Mutating a minibinder against NADH-quinone oxidoreductase subunit C

The target is NADH-quinone oxidoreductase subunit C from Methanomicrobiales.

Target sequence: MMEPQTIVEITIGDVIPKAEQAKKDGHRLVLMSCTKIEDTFEIVYTYEKNLKLANYRITVKQEDEIPSISGIYWGSFVYENEINDLYGLNVKGINIDFKGTFFQTSVKHPFNVTITRGDDACQNR

Starting binder sequence: GLSELIKKHKKQLYKLKKQRTKILKKYLKKLKDEDLKDELKYILKKQPIDFKIEMEYFKRRLKEIYQ

Structure prediction before any mutation:
């Protein structure tokens, strides 16, 4: 498994410039991943060149609009559609947009589950 | 506890990666551009890596927030 070396927090406004710089520098997009923490969502963009990772994270709220990087990294549509489907987020401008029908799930946005401090799952702590 | 949340998330993620495989294989049959087909094949091939990275990030962030 590739381990992230560092994660650099950036803003939503940095998403496109960072993707453009990564592309210009010859990085490959490894994946985009999302995790919901309390009432926010952490999206990590993982880029790779010469076996070195560059990880950039944005922290967003449910209502935030997030620009798609699919105009720069064509295959990002896979991750971006998944993020919208699983979390109900608003990644906008996806080149191949499945409009919420990418996955067939029994529950809409099944990963949009709030995990908070004092959650029943953490009672032993 | 956290272990039950991690286990549930892992199960859901596994199911969704299987669905991703079905969807992308169908889309591959429709694509004509060889470079775009190669990009989707790469995504399919590296799904075990994607799964591990996503699960490790999820586990790490849960532990960091609730420690």

Every structure and every effect on binding here is a computational prediction, with nothing measured in the lab.

1. Q: The first step makes four binder mutations: Leu5→Val, Leu36→Phe, Phe58→Val and Tyr66→Gln. Leu5, Phe58 and Tyr66 surround target Ile115, Tyr66 also hydrogen-bonds to the backbone there, and Leu36 rests on target Trp74. If my budget only covers variants that improve binding, does this one qualify? A: It doesn't; predicted binding falls sharply. Phe36 still meets the tryptophan, but the three smaller side chains largely let go of target Ile115. Uncovering that hydrophobic residue is a likely cost, though no single mutation can be blamed. The starting sequence remains the working design.

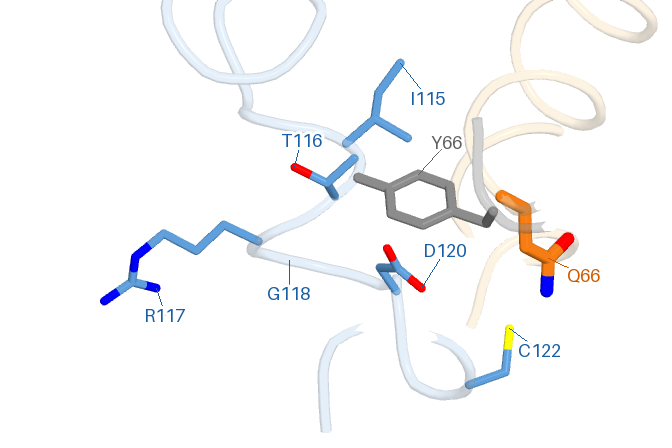
Tyr66→Gln near target Ile115, Thr116, Arg117 and Asp120, with the old side chain gray, the new one orange and target residues blue. The close-ups each come from a single predicted structure, whose polar contacts are dashed; the text goes by what most predictions agree on, which may be fewer bonds.

2. Q: Next come Arg20→Gln, Leu36→Gln, Tyr57→Leu and Tyr66→Gln. Arg20 forms a salt bridge with target Glu82, Leu36 touches target Trp74, Tyr57 hydrogen-bonds to target Glu42 and Arg57, and Tyr66 holds the target's Ile115 loop. Is this variant stronger or weaker than the working design? A: Neither; it is predicted to be about on par and is set aside. Leu57 loses the tyrosine's bonds, but Gln20 hydrogen-bonds to target Glu82, Gln66 bonds to the backbone of target Gly118, and Gln36 stays against the tryptophan. Gains may be masking losses.

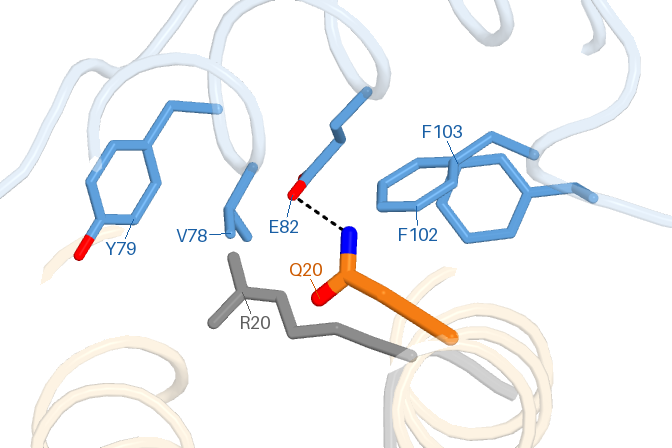
Arg20→Gln beside target Val78, Tyr79, Glu82, Phe102 and Phe103.

3. Q: Binder Leu40 lies against target Trp74 and Phe77, and Tyr57 against target Ile7, Thr35 and Val44. What is the expected outcome of Leu40→Val with Tyr57→Trp? A: Binding is expected to be severely impaired. The binder shifts, leaving Val40 with only target Phe77 and Trp57 with only target Ile7. Tryptophan is bulkier and lacks tyrosine's hydroxyl, so it may fit poorly, although the shorter valine could contribute too.

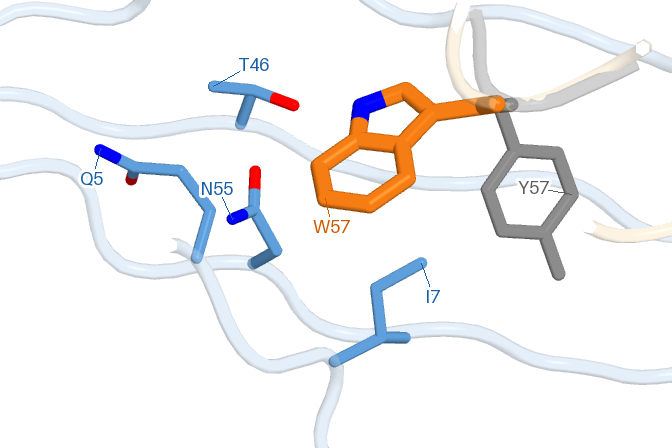
Tyr57→Trp near target Gln5, Ile7, Thr46 and Asn55, with the old binder laid onto the new pose.

4. Q: Binder Leu2 has no lasting contact with the target. How does Leu2→Glu alter the interaction? A: The modelled interaction is diminished. Glu2 finds no partner either, and farther along the helix, binder Ile23 loses touch with target Phe98. The local contacts do not explain the result.

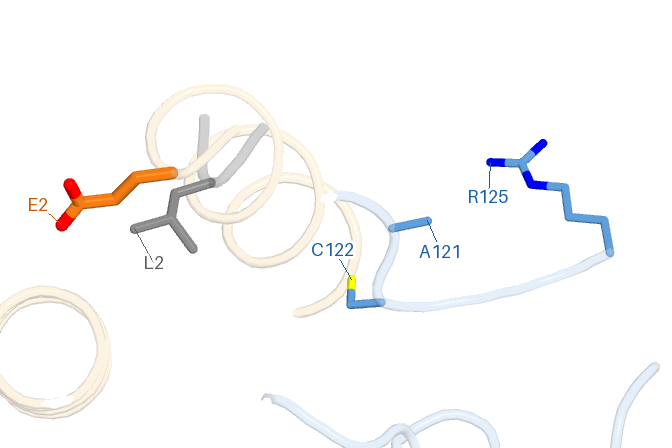
Leu2→Glu with target Ala121, Cys122 and Arg125.

5. Q: Gly1, at the binder's tip, only brushes target Ala121 and Cys122. Does Gly1→Tyr earn a place in a budget reserved for improvements? A: It doesn't; predicted binding goes down. The new ring merely grazes target Asp120, adding bulk without a firm contact. Why that should weaken the design is unclear.

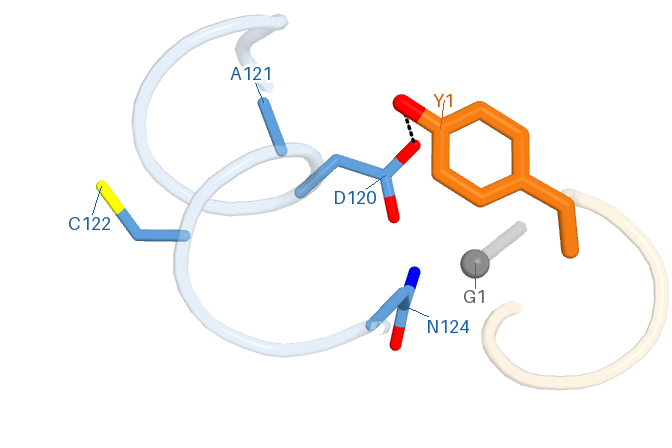
Gly1→Tyr with target Asp120, Ala121, Cys122 and Asn124.

6. Q: His9, in the binder's first helix, leans on target Phe111. Is the His9→Tyr variant a stronger or weaker binder than the working design? A: Weaker, by prediction. Tyr9 gives up the phenylalanine for glancing contacts with target Cys34 and Thr35, and binder Ile23 loses target Phe98. The longer aromatic side chain may not settle where histidine does.

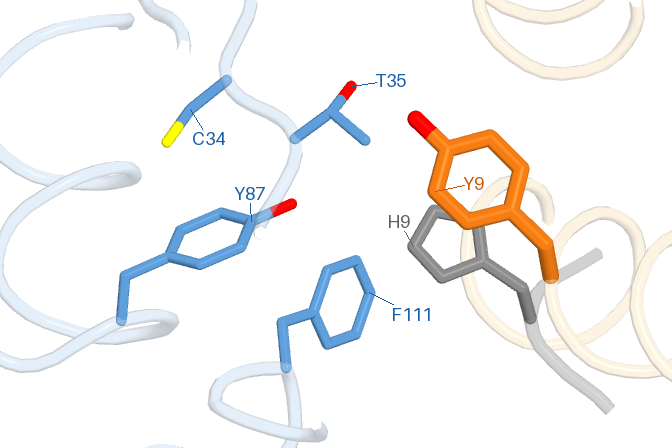
His9→Tyr among target Cys34, Thr35, Tyr87 and Phe111.

7. Q: Starting again from binder His9 against target Phe111, what should we expect of His9→Arg? A: Binding is predicted to improve, and this becomes the working design. Arg9 keeps the Phe111 contact. Elsewhere, binder Ile43 gains target Tyr79, while Tyr42 loses its hydrogen bond to target Arg28. A flexible, positively charged side chain can lie favorably against an aromatic ring, which may be why arginine suits this spot better than histidine or tyrosine.

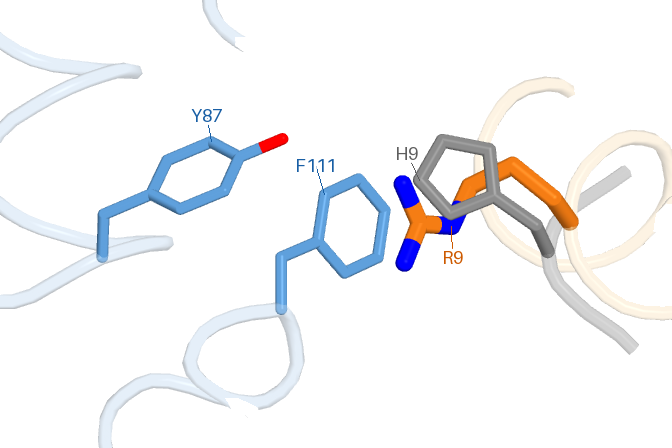
His9→Arg beside target Tyr87 and Phe111.

8. Q: Binder Arg20 bridges to target Glu82 and touches target Val78 and Tyr79, while Leu36 sits on target Trp74. How do Arg20→Lys and Leu36→Gln change the interaction? A: The computed interaction is enhanced, and both mutations are carried forward. Lys20 keeps the salt bridge and the valine contact, and now reaches target Phe102 and Phe103. Gln36 stays on the tryptophan, joined by binder Leu31, though binder Leu40 pulls away. Lysine's slimmer chain may fit better beside the two phenylalanines, but this step cannot divide the credit.

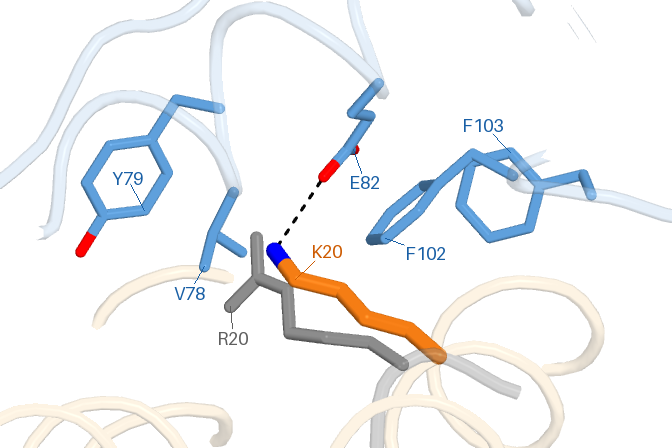
Arg20→Lys among target Val78, Tyr79, Glu82, Phe102 and Phe103.

9. Q: Binder Ile23 nestles among target Phe98, Phe102 and Phe103. If I can only pay for better binding, does Ile23→Lys qualify? A: It doesn't; predicted binding is flat, so Ile23 stays. Lys23 keeps the first two rings and hydrogen-bonds to the backbone of target Thr101. Its hydrocarbon stem probably stands in for much of the isoleucine, with the new bond perhaps offsetting the lost ring contact.

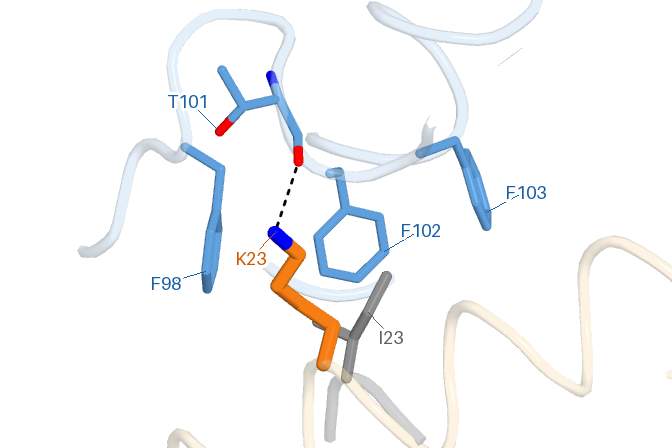
Ile23→Lys with target Phe98, Thr101, Phe102 and Phe103.

10. Q: Binder Lys20 pairs with target Glu82, while Glu39 touches target Trp74 and bonds to the backbone of target Gly75. Do Lys20→Arg and Glu39→Thr make a stronger or weaker binder? A: Neither; the prediction is about level, and the working design is unchanged. Arg20 keeps the salt bridge but loses target Phe102 and Phe103. Thr39 drops the backbone bond, while binder Leu40 regains target Trp74 and Phe77. These changes may cancel.

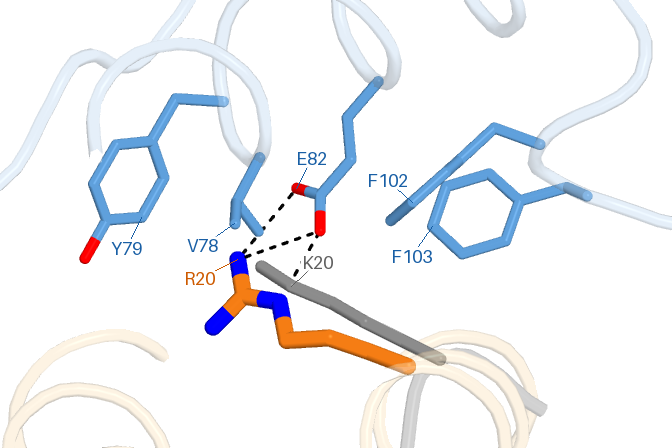
Lys20→Arg near target Val78, Glu82, Phe102 and Phe103.

11. Q: Arg60, in the binder's second helix, has no consistent target partner. What is the expected outcome of Arg60→Gln? A: Binding is expected to be comparable, and the mutation is not kept. Gln60 also stays clear of the target, which suggests the charge here matters little to this interface.

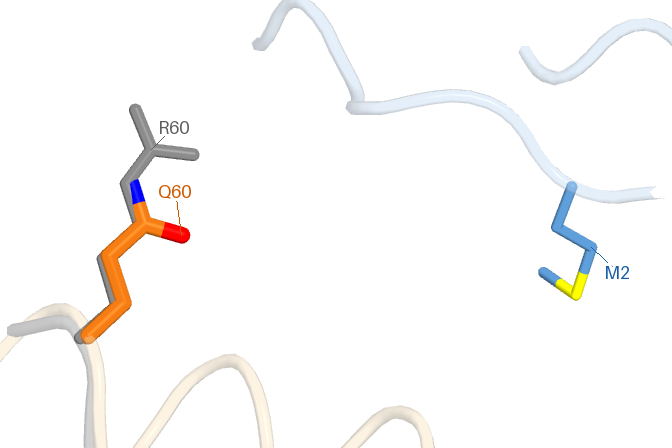
Arg60→Gln with target Met2.

12. Q: Binder Tyr42 rests against target Arg28, and Tyr66 lies along target Ile115, Thr116 and Arg117. What do Tyr42→His and Tyr66→Asp do to the interaction? A: They leave the modelled interaction essentially unaltered, and neither is adopted. His42 hardly reaches its partner and Asp66 loses the ring's packing, but the backbones of binder Asp66 and Gln67 hydrogen-bond to target Arg117. Those bonds may compensate.

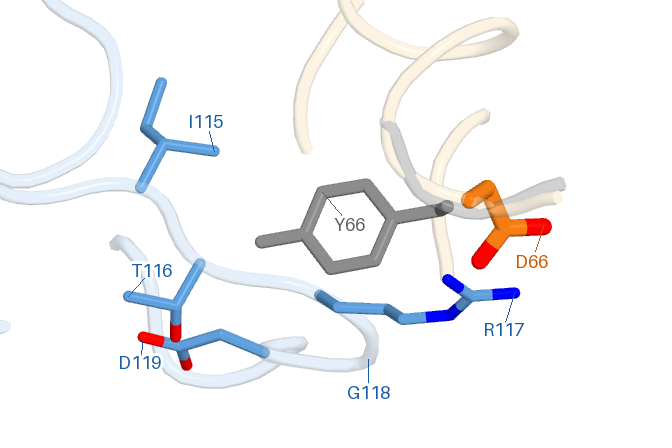
Tyr66→Asp along the target stretch from Ile115 to Asp119.

13. Q: This step combines Leu13→Phe, Gln19→Arg, Phe58→His and Arg61→Lys. Leu13 touches target Phe111, Gln19 bonds to the backbone of target Gln104, Phe58 spans target Thr35 and Ile115, and Arg61 pairs with target Glu42. Is it an improvement worth paying for? A: No; predicted binding drops steeply. Phe13 and Lys61 keep their partners, but Arg19 loses the backbone bond and His58 only skims the threonine. Binder Tyr66 also loses part of its hold. Positions 19 and 58 are the likeliest culprits.

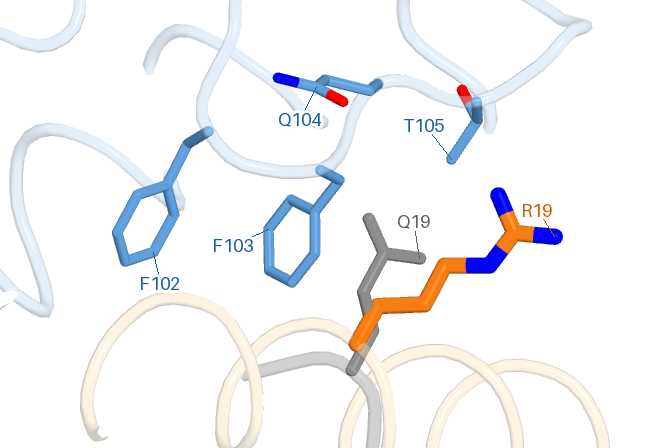
Gln19→Arg beside target Phe102, Phe103, Gln104 and Thr105.

14. Q: Binder Leu5 and Leu62 both touch target Ile115, Glu39 meets target Trp74 and Gly75, and Arg60 is unpartnered. With Leu5→Ile, Glu39→Ile, Arg60→Gln and Leu62→Val, is the binder stronger or weaker? A: Neither; it is predicted to be about on par, so the working design stands. Ile5 holds on to target Ile115, while Val62 and Tyr66 slip from it. Ile39 keeps the tryptophan, and binder Leu40 regains target Trp74 and Phe77, possibly balancing the loss.

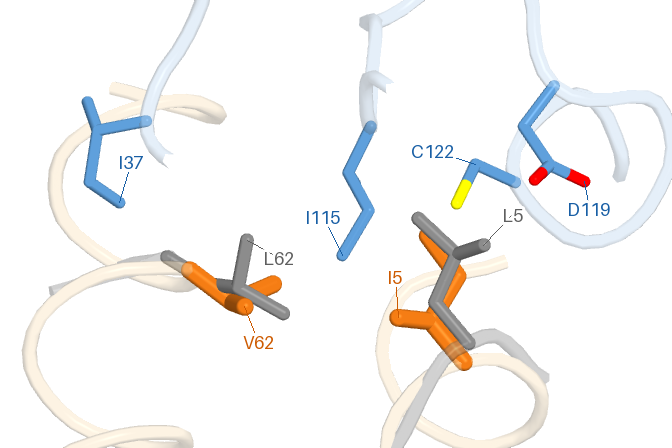
Leu5→Ile and Leu62→Val with target Ile37, Ile115, Asp119 and Cys122.

15. Q: Binder Leu13 contacts target Phe111, Glu39 target Trp74 and Gly75, Ile53 target Leu31, and Phe58 target Thr35 and Ile115. What should we expect from Leu13→Val, Glu39→Arg, Ile53→Ser and Phe58→His? A: Binding is predicted to be greatly impaired. Val13 keeps its contact and Arg39 finds the backbone of target Leu29, but Ser53 scarcely reaches target Leu31 and His58 leaves target Ile115. Binder Lys46 also loses its bond to target Tyr79. Putting polar side chains at two hydrophobic contacts plausibly does much of the damage.

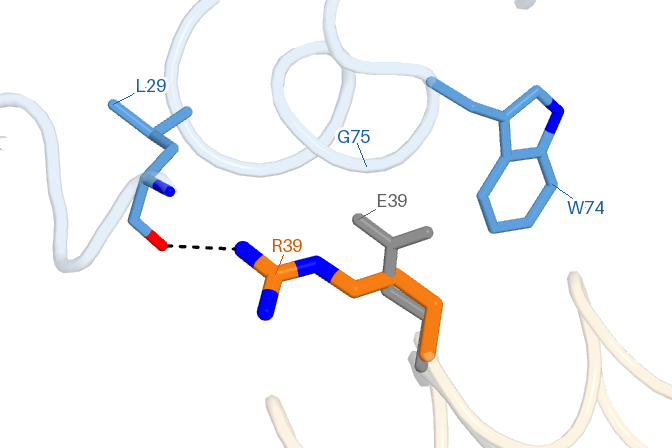
Glu39→Arg near target Leu29, Trp74 and Gly75.

16. Q: Binder Gln19 and Glu39 hydrogen-bond to the target backbone at Gln104 and Gly75, respectively. How do Gln19→Arg and Glu39→Arg alter the interaction? A: The computed interaction is diminished. The arginines still touch target Phe103 and Trp74, but both backbone bonds vanish. Because position 39 gives up its bond without a net penalty in steps 10 and 14, suspicion falls on losing Gln19 or on the added positive charge.

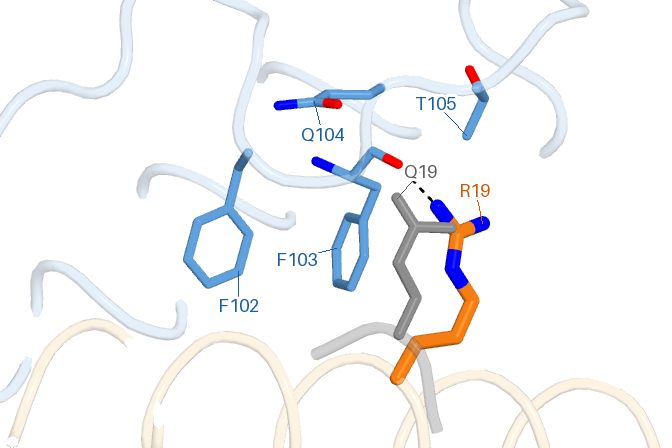
Gln19→Arg with the target loop from Phe102 to Thr105.

17. Q: Binder Ile43 fits against target Gly75 and Val78, while Glu54 sits close to the like-charged target Glu82. Does Ile43→Phe with Glu54→Leu make the cut on an improvements-only budget? A: It doesn't; predicted binding goes down. Leu54 removes the charge conflict and touches target Ser33, while Phe43 meets target Val78 and Tyr79 but leaves the glycine. The ring may be too bulky for that close approach, outweighing any relief at position 54.

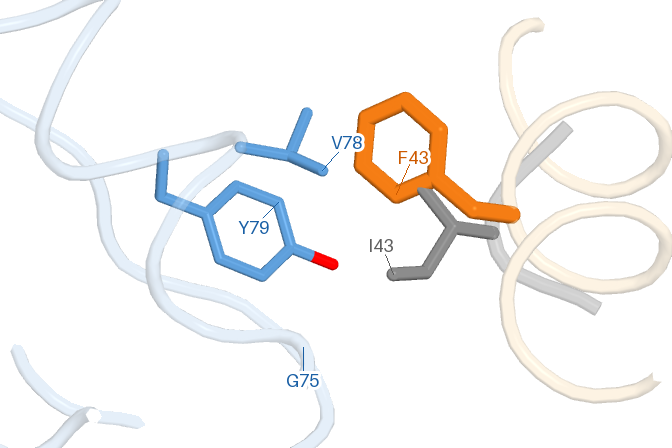
Ile43→Phe against target Gly75, Val78 and Tyr79.

18. Q: Now consider Glu39→Thr, Ile53→Leu, Glu54→Arg and Glu56→Gln. Glu39 meets target Trp74 and Gly75, Ile53 touches target Leu31, Glu54 is near target Glu82, and Glu56 has no regular partner. Is the variant stronger or weaker? A: Stronger, by prediction, and all four join the working design. Arg54 forms a salt bridge with target Glu82 and shares target Leu31 with Leu53. Gln56 hydrogen-bonds to target Glu3, Thr39 keeps the tryptophan, and binder Leu40 returns to target Trp74 and Phe77. Turning repulsion into attraction is an appealing explanation, though Arg54 is never tested alone.

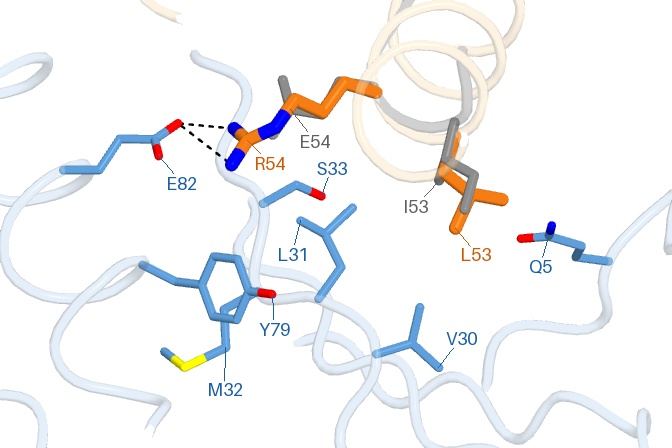
Glu54→Arg and Ile53→Leu near target Leu31, Ser33, Tyr79 and Glu82.

19. Q: Binder Arg60 now hydrogen-bonds to the backbone of target Gln5. What is the expected outcome of Arg60→Gln in this setting? A: Binding is expected to be comparable, so Arg60 stays. Gln60 loses the bond and gains nothing in its place, suggesting that this hydrogen bond contributes little.

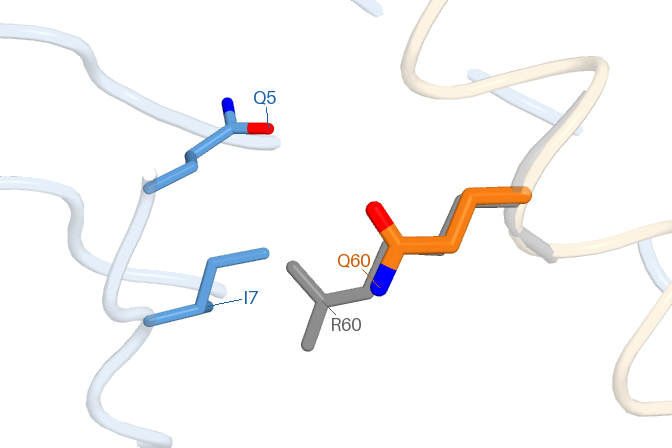
Arg60→Gln with target Gln5 and Ile7.

The best design overall comes from step 18 and is predicted to bind far better than the start, with a confidently modelled interface. It carries His9→Arg, Arg20→Lys, Leu36→Gln, Glu39→Thr, Ile53→Leu, Glu54→Arg and Glu56→Gln.

Final binder sequence: GLSELIKKRKKQLYKLKKQKTKILKKYLKKLKDEDQKDTLKYILKKQPIDFKLRMQYFKRRLKEIYQ

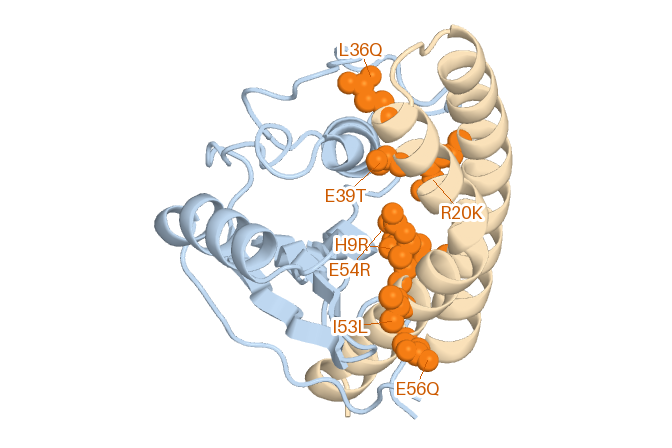
The whole final complex, with the target pale blue, the binder pale orange and side chains that differ from the start as orange spheres.

So what does this target want from a binder? The predictions favor positive side chains around target Glu82, supplied by binder Lys20 and Arg54, and a neutral hydrogen-bonding partner, Gln56, near target Glu3. Each arrives alongside other mutations, so their individual value is inferred. The clearest single gain is arginine at binder position 9, against target Phe111.

The favored designs also keep the target's hydrophobic patches covered. Binder Leu5, Phe58, Leu62 and Tyr66 gather around target Ile115, Leu13 and Leu16 lie against target Phe111, and an aliphatic residue at position 53 meets target Leu31. Phe58 looks especially important, since every combination that replaces it is predicted to bind far worse. Gln19 and a compact Ile43 also appear worth keeping, whereas binder positions 23, 60 and 66 tolerate some change.

The predictions argue against tyrosine at binder position 1 or 9 and glutamate at 2. With less certainty, because the evidence comes from combinations, they also disfavor bulkier rings at 43 and 57, serine at 53, an acid at 54, and arginine at 19 or 39. Added positive charge seems to pay only where the target offers it a suitable partner.